# Reshaping a nanobody against a Peptoniphilus monooxygenase

## How does the starting design sit on its target?

The target is an antibiotic biosynthesis monooxygenase from Peptoniphilus, possibly one domain of it, and the binder is a nanobody.

Target sequence: MKFFTRKILTKENYNKALELLKELRDKSRLEQGCIYYDLYSDVDSPYTIIINEEWENLEFQQKHTQSEHFKRIVPLVAELVKEKSPLIRFDELKEIK

Starting nanobody: QVQLQESGGGLVQAGGSLRLSCAASGRTSSIFDMGWFRQAPGKEREFVAAIDWIDGSTNYADSVKGRFTISRDNAKNTVYLQMNSLKPEDTAVYYCAALVLYEIGDYDPYWGQGTQVTVSS

In silico complex, binder last:
Amino acid sequence: MKFFTRKILTKENYNKALELLKELRDKSRLEQGCIYYDLYSDVDSPYTIIINEEWENLEFQQKHTQSEHFKRIVPLVAELVKEKSPLIRFDELKEIK
Amino acid sequence: QVQLQESGGGLVQAGGSLRLSCAASGRTSSIFDMGWFRQAPGKEREFVAAIDWIDGSTNYADSVKGRFTISRDNAKNTVYLQMNSLKPEDTAVYYCAALVLYEIGDYDPYWGQGTQVTVSS
Repeated sequence: MKFFTRKILTKENYNKALELLKELRDKSRLEQGCIYYDLYSDVDSPYTIIINEEWENLEFQQKHTQSEHFKRIVPLVAELVKEKSPLIRFDELKEIK
Repeated sequence: QVQLQESGGGLVQAGGSLRLSCAASGRTSSIFDMGWFRQAPGKEREFVAAIDWIDGSTNYADSVKGRFTISRDNAKNTVYLQMNSLKPEDTAVYYCAALVLYEIGDYDPYWGQGTQVTVSS
């Protein structure tokens, strides 16, 4: 299961949020069921960090939301963001044969 | 909407104890985690403790392990922080936080107004 979200930040908050998100990434990558957890920049939206993550199933993603690093870091990042963005679930399009 | 109200802060001497409470009201059925953060003057807000609203598991910052205990009363939608062996460095505004599960969406926390804890030497 694949998830995407954007953290839209101010210039002042960007480096702090990036440090927090790097820790979240590194710890999330060690969780059971994490396929990937990646951070990207947005070339057209300065001070935006994109989170792209994949979990084997919804149970592992739910366990991720119960982790120490999630419960500690996510609220701290939320204090730094400029505006809300949705967490988007998506799947690859595949040909049906 | 979730609304959070902290109480129980105050002035206490080093080595003393305080018990903070945080009552949640509003649309509380989607709460999956509640916890405490703190912010000292001129410092960043930091994590203190959290409790899973479903299975009751707890997490603590290293600086408070063995001294602080988080607990819950689901019937009252209330979380407690028992703070023992308080030190001057525990002086901060303590904020209650609640994480809610919406369908597929961002997990933004709800925050209380904060309660001051002051530990005198």

Numbering runs sequentially along each chain, without an antibody scheme. Nothing here has been tested at the bench: all structures and binding effects are computed.

The nanobody's framework lies against a helical face, with Phe37 and Trp111 on the target's Pro75 and Arg45 paired with its Glu79. Binder Asp33 and Asp52 form salt bridges to target Lys71. In the CDR3 loop, Tyr107 rests on the target's Thr65, Phe70 and Leu87, while Asp106 and Asp108 pair with its Lys7 and Lys84.

Each mutant is compared with the parent, the best design so far. Substitutions are always in the nanobody.

## What do Asp55 to Tyr and Pro109 to Leu do?

Together they are predicted to diminish binding, and the parent stays. Asp55 in CDR2 has no lasting target contact, whereas Pro109 in CDR3 sits against the target's Pro75 and Ala78. The mutant cannot be placed reliably. Leucine may be too long for that spot, though either substitution could be responsible.

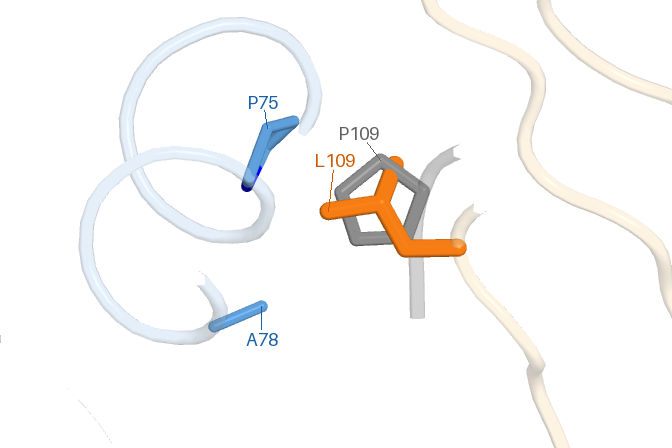
Pro109 to Leu beside target Pro75 and Ala78, with the old side chain gray, the new one orange and target residues blue. Only one of the repeated predictions is pictured each time, with dashes for its possible hydrogen bonds; the text counts only contacts that most of the models share.

## How do Ile51 to Val and Ser57 to Thr fare?

Predicted binding is essentially unchanged, so neither is kept. These conservative CDR2 substitutions lie at the interface's edge, where both new side chains only graze target Lys71. Binder Leu99 slips off target Phe70 at no evident cost.

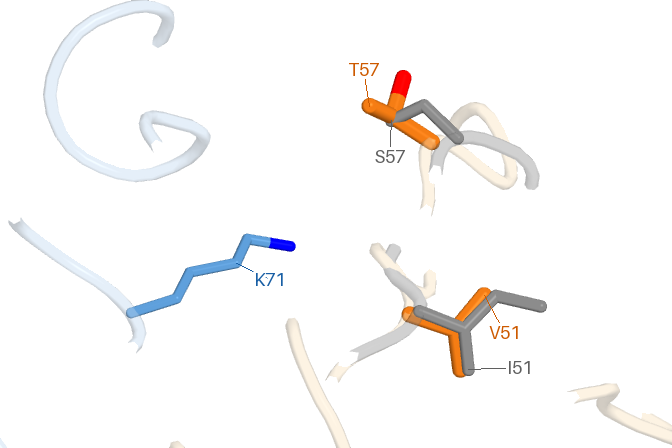
Ile51 to Val and Ser57 to Thr near target Lys71.

## What about Gly105 to Asp and Tyr107 to Asp?

This CDR3 pair is predicted to diminish binding sharply and is discarded, with no dependable pose emerging. In the parent, Gly105 brushes target Leu87 and Tyr107 covers Thr65, Phe70 and Leu87. Removing the ring and bringing two carboxylates to this largely nonpolar patch is probably costly.

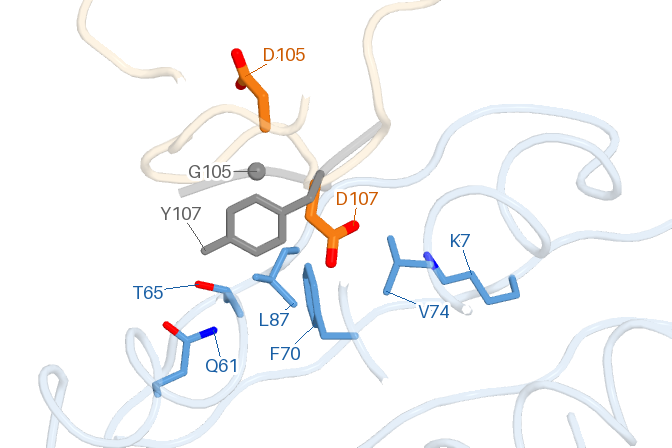
Gly105 to Asp and Tyr107 to Asp with target Thr65, Phe70, Val74 and Leu87.

## What comes of Glu103 to Ser and Ile104 to Leu?

The mutant is predicted to boost binding and becomes the parent. Neither glutamate nor serine at CDR3 position 103 holds a steady contact. Ile104 leans on target Arg89, while the leucine merely skims Pro86. These contacts do not explain the gain.

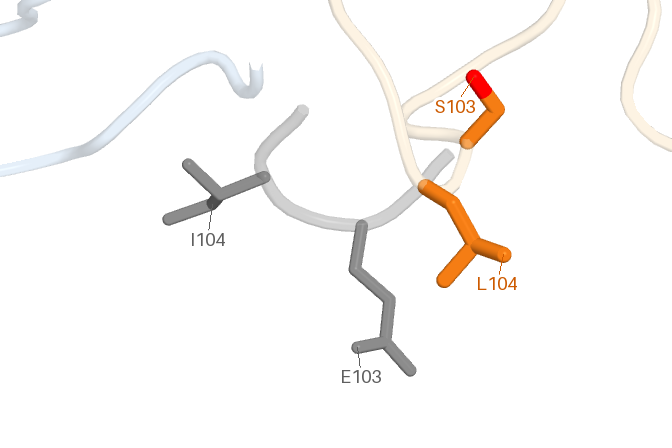
Glu103 to Ser and Ile104 to Leu, with the old binder laid onto the new pose.

## Where do Phe32 to Tyr and Tyr102 to Arg lead?

They are predicted to diminish binding and are set aside. In CDR1, Phe32 rests on target Thr65, whereas the tyrosine packs against Gln66 and hydrogen-bonds to it. Arg102 in CDR3 grazes target Lys84, Ser85 and Pro86, where Tyr102 had no stable contact. The pose shifts, rearranging hydrogen bonds and pulling binder Asp106 from target Thr5 and Lys7. Neither substitution can be blamed individually.

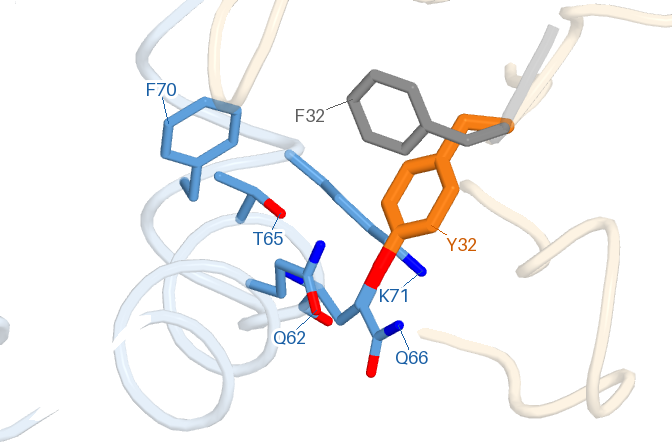
Phe32 to Tyr near target Thr65 and Gln66.

## What happens with Gly105 to Tyr and Asp106 to His?

The model predicts greatly diminished binding, so the parent stands. Gly105 lies lightly against target residues Ser85 to Leu87, and Asp106 hydrogen-bonds to Thr5 and pairs with Lys7. Histidine gives up that negative charge while tyrosine adds bulk next door. The mutant has no trustworthy pose to show which matters more.

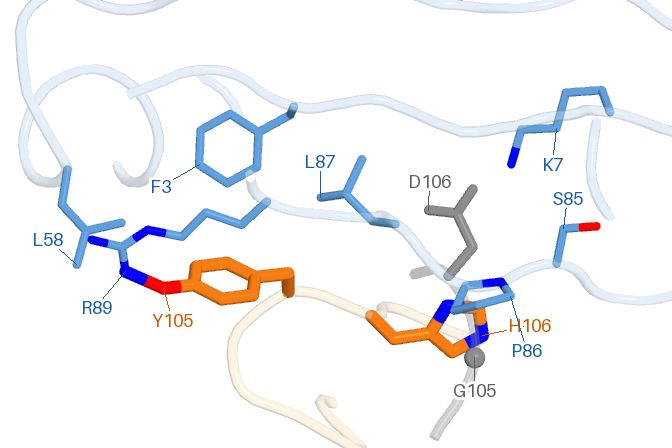
Gly105 to Tyr and Asp106 to His with target Lys7, Ser85, Pro86 and Leu87.

## How do Phe32 to Tyr, Asp52 to Asn and Pro109 to Val combine?

The trio is predicted to boost binding and is carried forward. Tyr32 again bonds to target Gln66, Asn52 in CDR2 gives up the salt bridge to Lys71, and compact Val109 preserves proline's packing on Pro75 and Ala78.

As the pose shifts, binder Leu101 meets target Thr65, Tyr107 reaches Val74, and the Gly105 backbone bonds to Gln61. Asp106 again leaves Thr5 and Lys7, so losing those links need not be harmful overall.

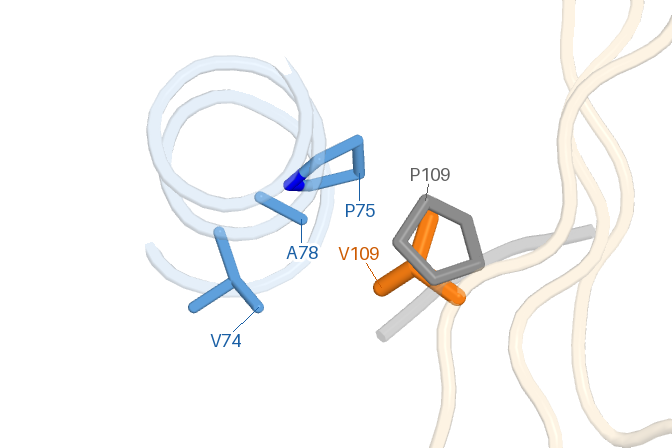
Pro109 to Val against target Val74, Pro75 and Ala78.

## What follows from Ser103 to Glu and Val109 to Met?

Binding is predicted to diminish steeply, and both are dropped. Ser103 now just skims target Leu58 and Gln62, while Val109 fits against Pro75 and Ala78. No reliable pose remains. Methionine, like leucine, may overfill position 109, but the returning glutamate could also contribute.

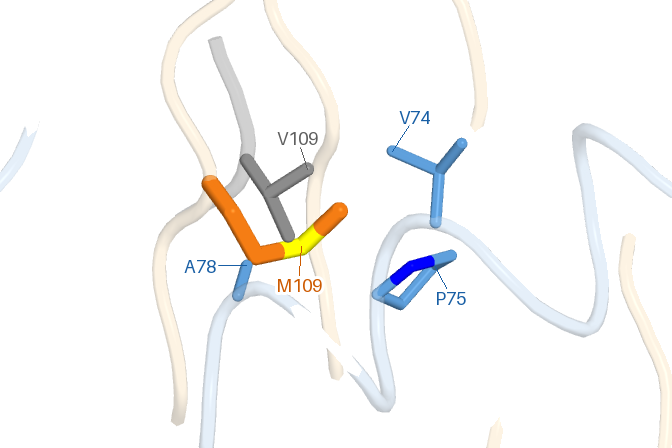
Val109 to Met beside target Val74, Pro75 and Ala78.

## What is the effect of Tyr107 to Gly and Asp108 to Glu?

The pair is predicted to diminish binding severely and goes no further. Glycine removes the ring covering target Phe70 and Val74, and glutamate lengthens the acid paired with Lys84. The mutant's placement is uncertain, but lost nonpolar packing seems the likelier cause, since the charge is retained.

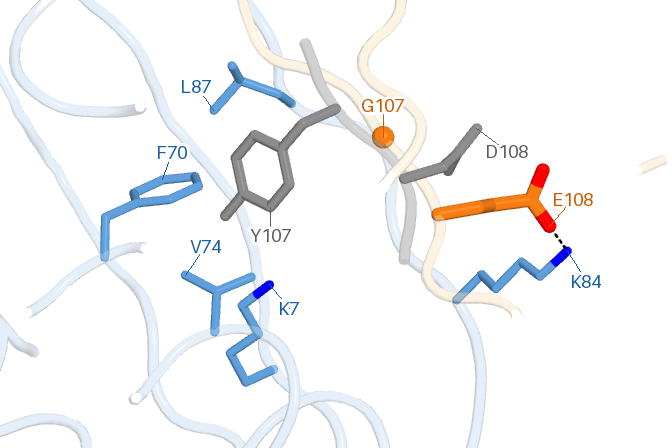
Tyr107 to Gly and Asp108 to Glu with target Phe70, Val74 and Lys84.

## How do Tyr102 to Arg and Leu104 to Asp turn out?

A boost in binding is predicted, making this the new parent. Leu104 only brushed target Phe3, Leu58 and Arg89, and neither new side chain makes a steady contact. Elsewhere, binder Tyr32 trades its bond to target Gln66 for one to the Thr65 backbone, Leu99 meets Lys71, and Asp108 loses its salt bridge to Lys84. The benefit may be indirect, through loop shape.

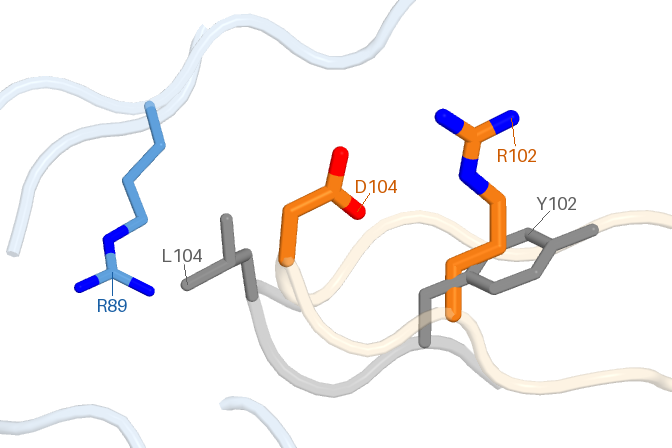
Tyr102 to Arg and Leu104 to Asp, with target Arg89.

## What do Tyr32 to Leu and Val109 to Asp bring?

They are predicted to diminish binding drastically, leaving the parent in place. Leucine cannot make tyrosine's hydrogen bond to the target's Thr65 backbone, and aspartate puts a charge where valine meets nonpolar Pro75 and Ala78. Either could explain why no convincing pose is found.

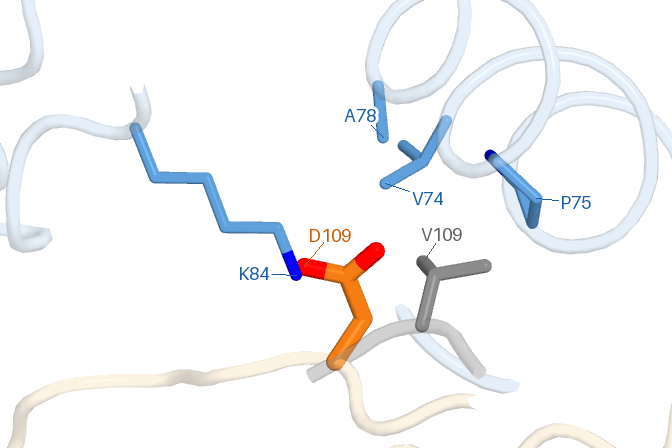
Val109 to Asp near target Pro75, Ala78 and Lys84.

## And Leu101 to Gln with Asp108 to Tyr?

Here predicted binding is much diminished, and neither is adopted. In this parent, CDR3's Leu101 only grazes target Gln62 and Thr65, and Asp108 is just within reach of Lys84. Such light contacts do little to explain why the mutant lacks a dependable pose.

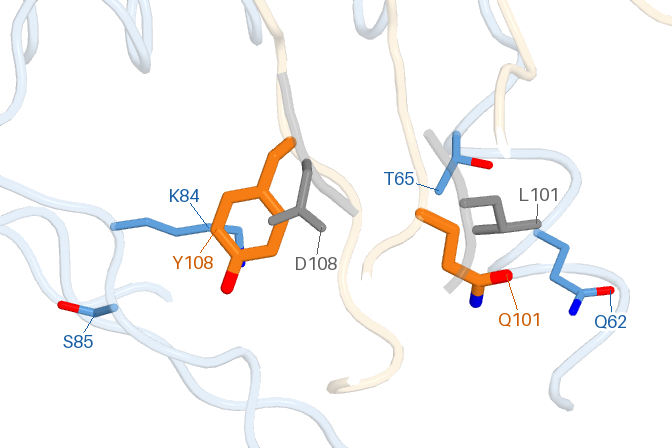
Leu101 to Gln and Asp108 to Tyr, laid onto the parent's pose, with target Gln62, Thr65 and Lys84.

## What results from Tyr32 to Phe, Asn59 to Lys and Tyr107 to Val?

This mutant is predicted to diminish binding and is passed over. Phe32 touches target Gln66 and Lys71 but lacks the hydroxyl that bonded to Thr65. Lys59 in CDR2 lies against Glu68, as asparagine did, without forming a salt bridge. Val107 keeps Phe70 but exchanges Val74 for Thr65. The lost bond and smaller side chain may outweigh binder Asp108's renewed pairing with Lys84.

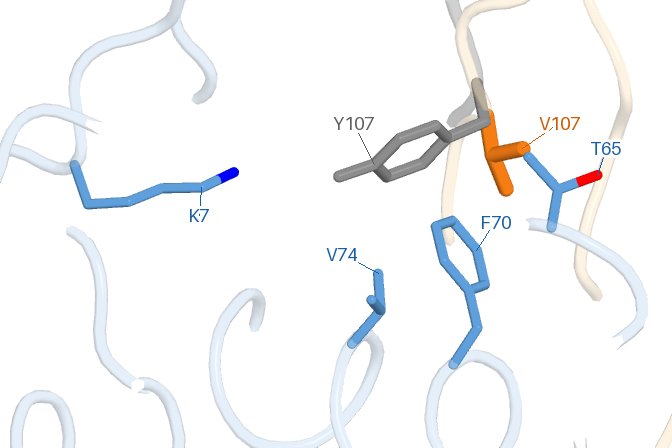
Tyr107 to Val with target Thr65, Phe70 and Val74.

## How do Tyr32 to Gln and Gly105 to Phe compare?

These are predicted to boost binding, and both enter the parent. Gln32 keeps the hydrogen bond to the target's Thr65 backbone and also bonds to that residue's side chain. Phe105 retains glycine's backbone bond to Gln61 while laying a ring on Phe3, Leu87 and Arg89, plausibly burying exposed nonpolar surface. Binder Asp104 gains a backbone bond to target Gln62, and Asp108 replaces Asp106 as the partner of Lys84. The credit cannot be divided between the substitutions.

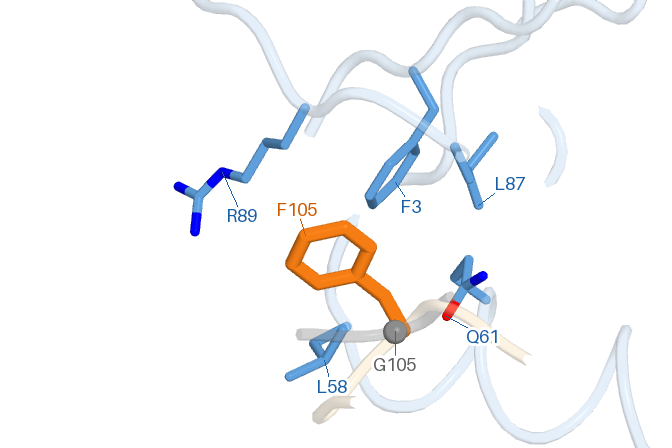
Gly105 to Phe among target Phe3, Gln61, Leu87 and Arg89.

## What do Asp33 to Glu and Asp104 to Asn change?

Though conservative, they are predicted to diminish binding sharply and are not retained. Glu33 in CDR1 still pairs with target Lys71, and Asn104 keeps the backbone bond to Gln62. However, binder Gln32 loses the Thr65 backbone and Asn59 leaves Glu68. The longer glutamate may displace its neighbors, though the lost charge at 104 could matter too.

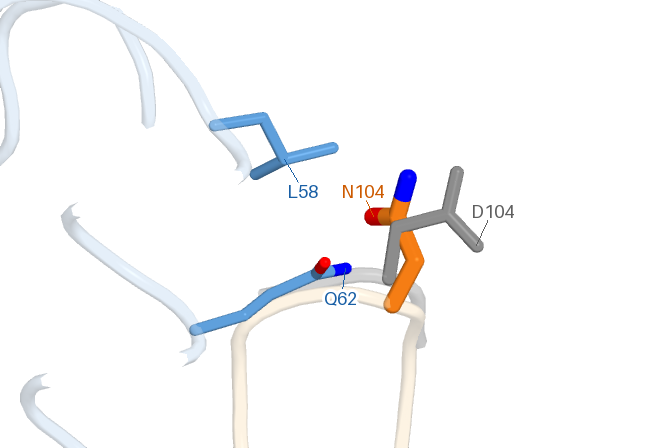
Asp104 to Asn near target Leu58 and Gln62.

## What happens with Phe105 to Tyr and Tyr107 to Trp?

Binding is predicted to stay about level, so the parent is kept. Tyr105 holds target Phe3 and Leu87 but loses Arg89. Trp107 adds Thr65 and Leu87 to its contacts with Phe70 and Val74, while binder Arg102 approaches the like-charged target Lys84. Gains and losses may cancel, with both sites apparently accepting another aromatic ring.

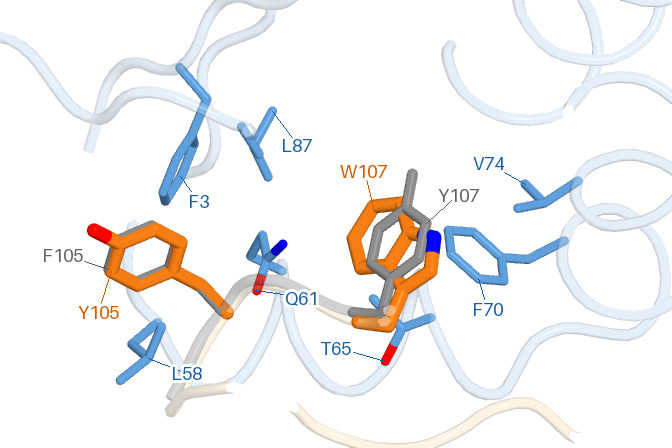
Phe105 to Tyr and Tyr107 to Trp with target Phe3, Phe70, Val74 and Leu87.

## How do Phe105 to Tyr and Asp108 to Trp fare?

The combination is predicted to diminish binding and is left behind. Tyr105 preserves phenylalanine's contacts, while Trp108 replaces the salt bridge to target Lys84 with packing on Lys84 and Ser85. Since Tyr105 was tolerated in the previous mutant, losing the acid is the likelier cause.

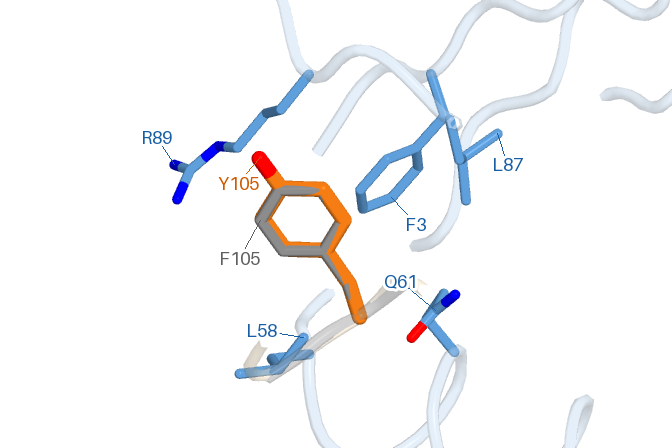
Phe105 to Tyr with target Phe3, Leu87 and Arg89.

## What about Asp104 to Arg and Phe105 to Lys?

Greatly diminished binding is predicted, with no reliable pose, and the parent remains. Asp104 bonds to target Gln62 through its backbone, and Phe105 covers Phe3, Leu87 and Arg89. The mutant removes that ring and brings two positive charges near Arg89, probably combining lost packing with repulsion.

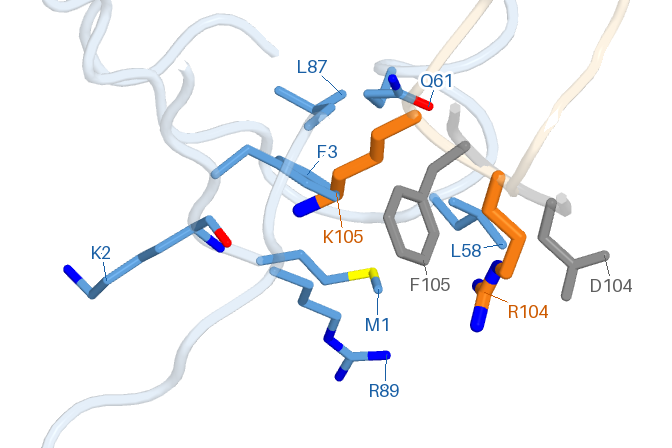
Asp104 to Arg and Phe105 to Lys, laid onto the parent's pose, with target Phe3, Leu87 and Arg89.

## Which design comes out best?

The parent formed by Tyr32 to Gln and Gly105 to Phe is predicted to bind far better than the start, with a confidently modelled interface. It also carries Asn52, Arg102, Ser103, Asp104 and Val109.

Final nanobody: QVQLQESGGGLVQAGGSLRLSCAASGRTSSIQDMGWFRQAPGKEREFVAAINWIDGSTNYADSVKGRFTISRDNAKNTVYLQMNSLKPEDTAVYYCAALVLRSDFDYDVYWGQGTQVTVSS

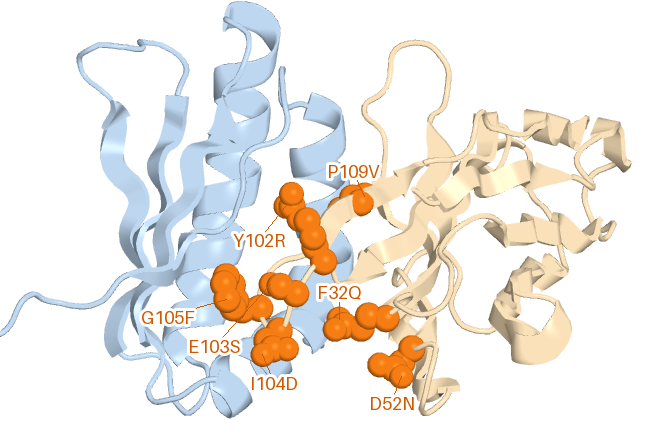
The final complex, with the target pale blue, the binder pale orange and side chains that differ from the start as orange spheres.

## What does this target want from a binder?

Since substitutions were tried in groups, individual preferences are inferences. The predictions favor nonpolar packing from CDR3: an aromatic ring at 105 over the target's Phe3, Leu87 and Arg89, another at 107 on Phe70 and Val74, and a compact residue such as valine at 109 against Pro75 and Ala78.

Around that core, they favor a hydrogen-bonding side chain at 32 for target Thr65, and aspartates at 33 and 108 near Lys71 and Lys84. Framework residues Phe37, Arg45, Phe47 and Trp111, never varied, sit along the target's Arg72 to Glu79 stretch.

The predictions argue against charges at 105, 107 or 109, a small residue at 107, longer side chains at 109, and bulky rings in place of Asp108.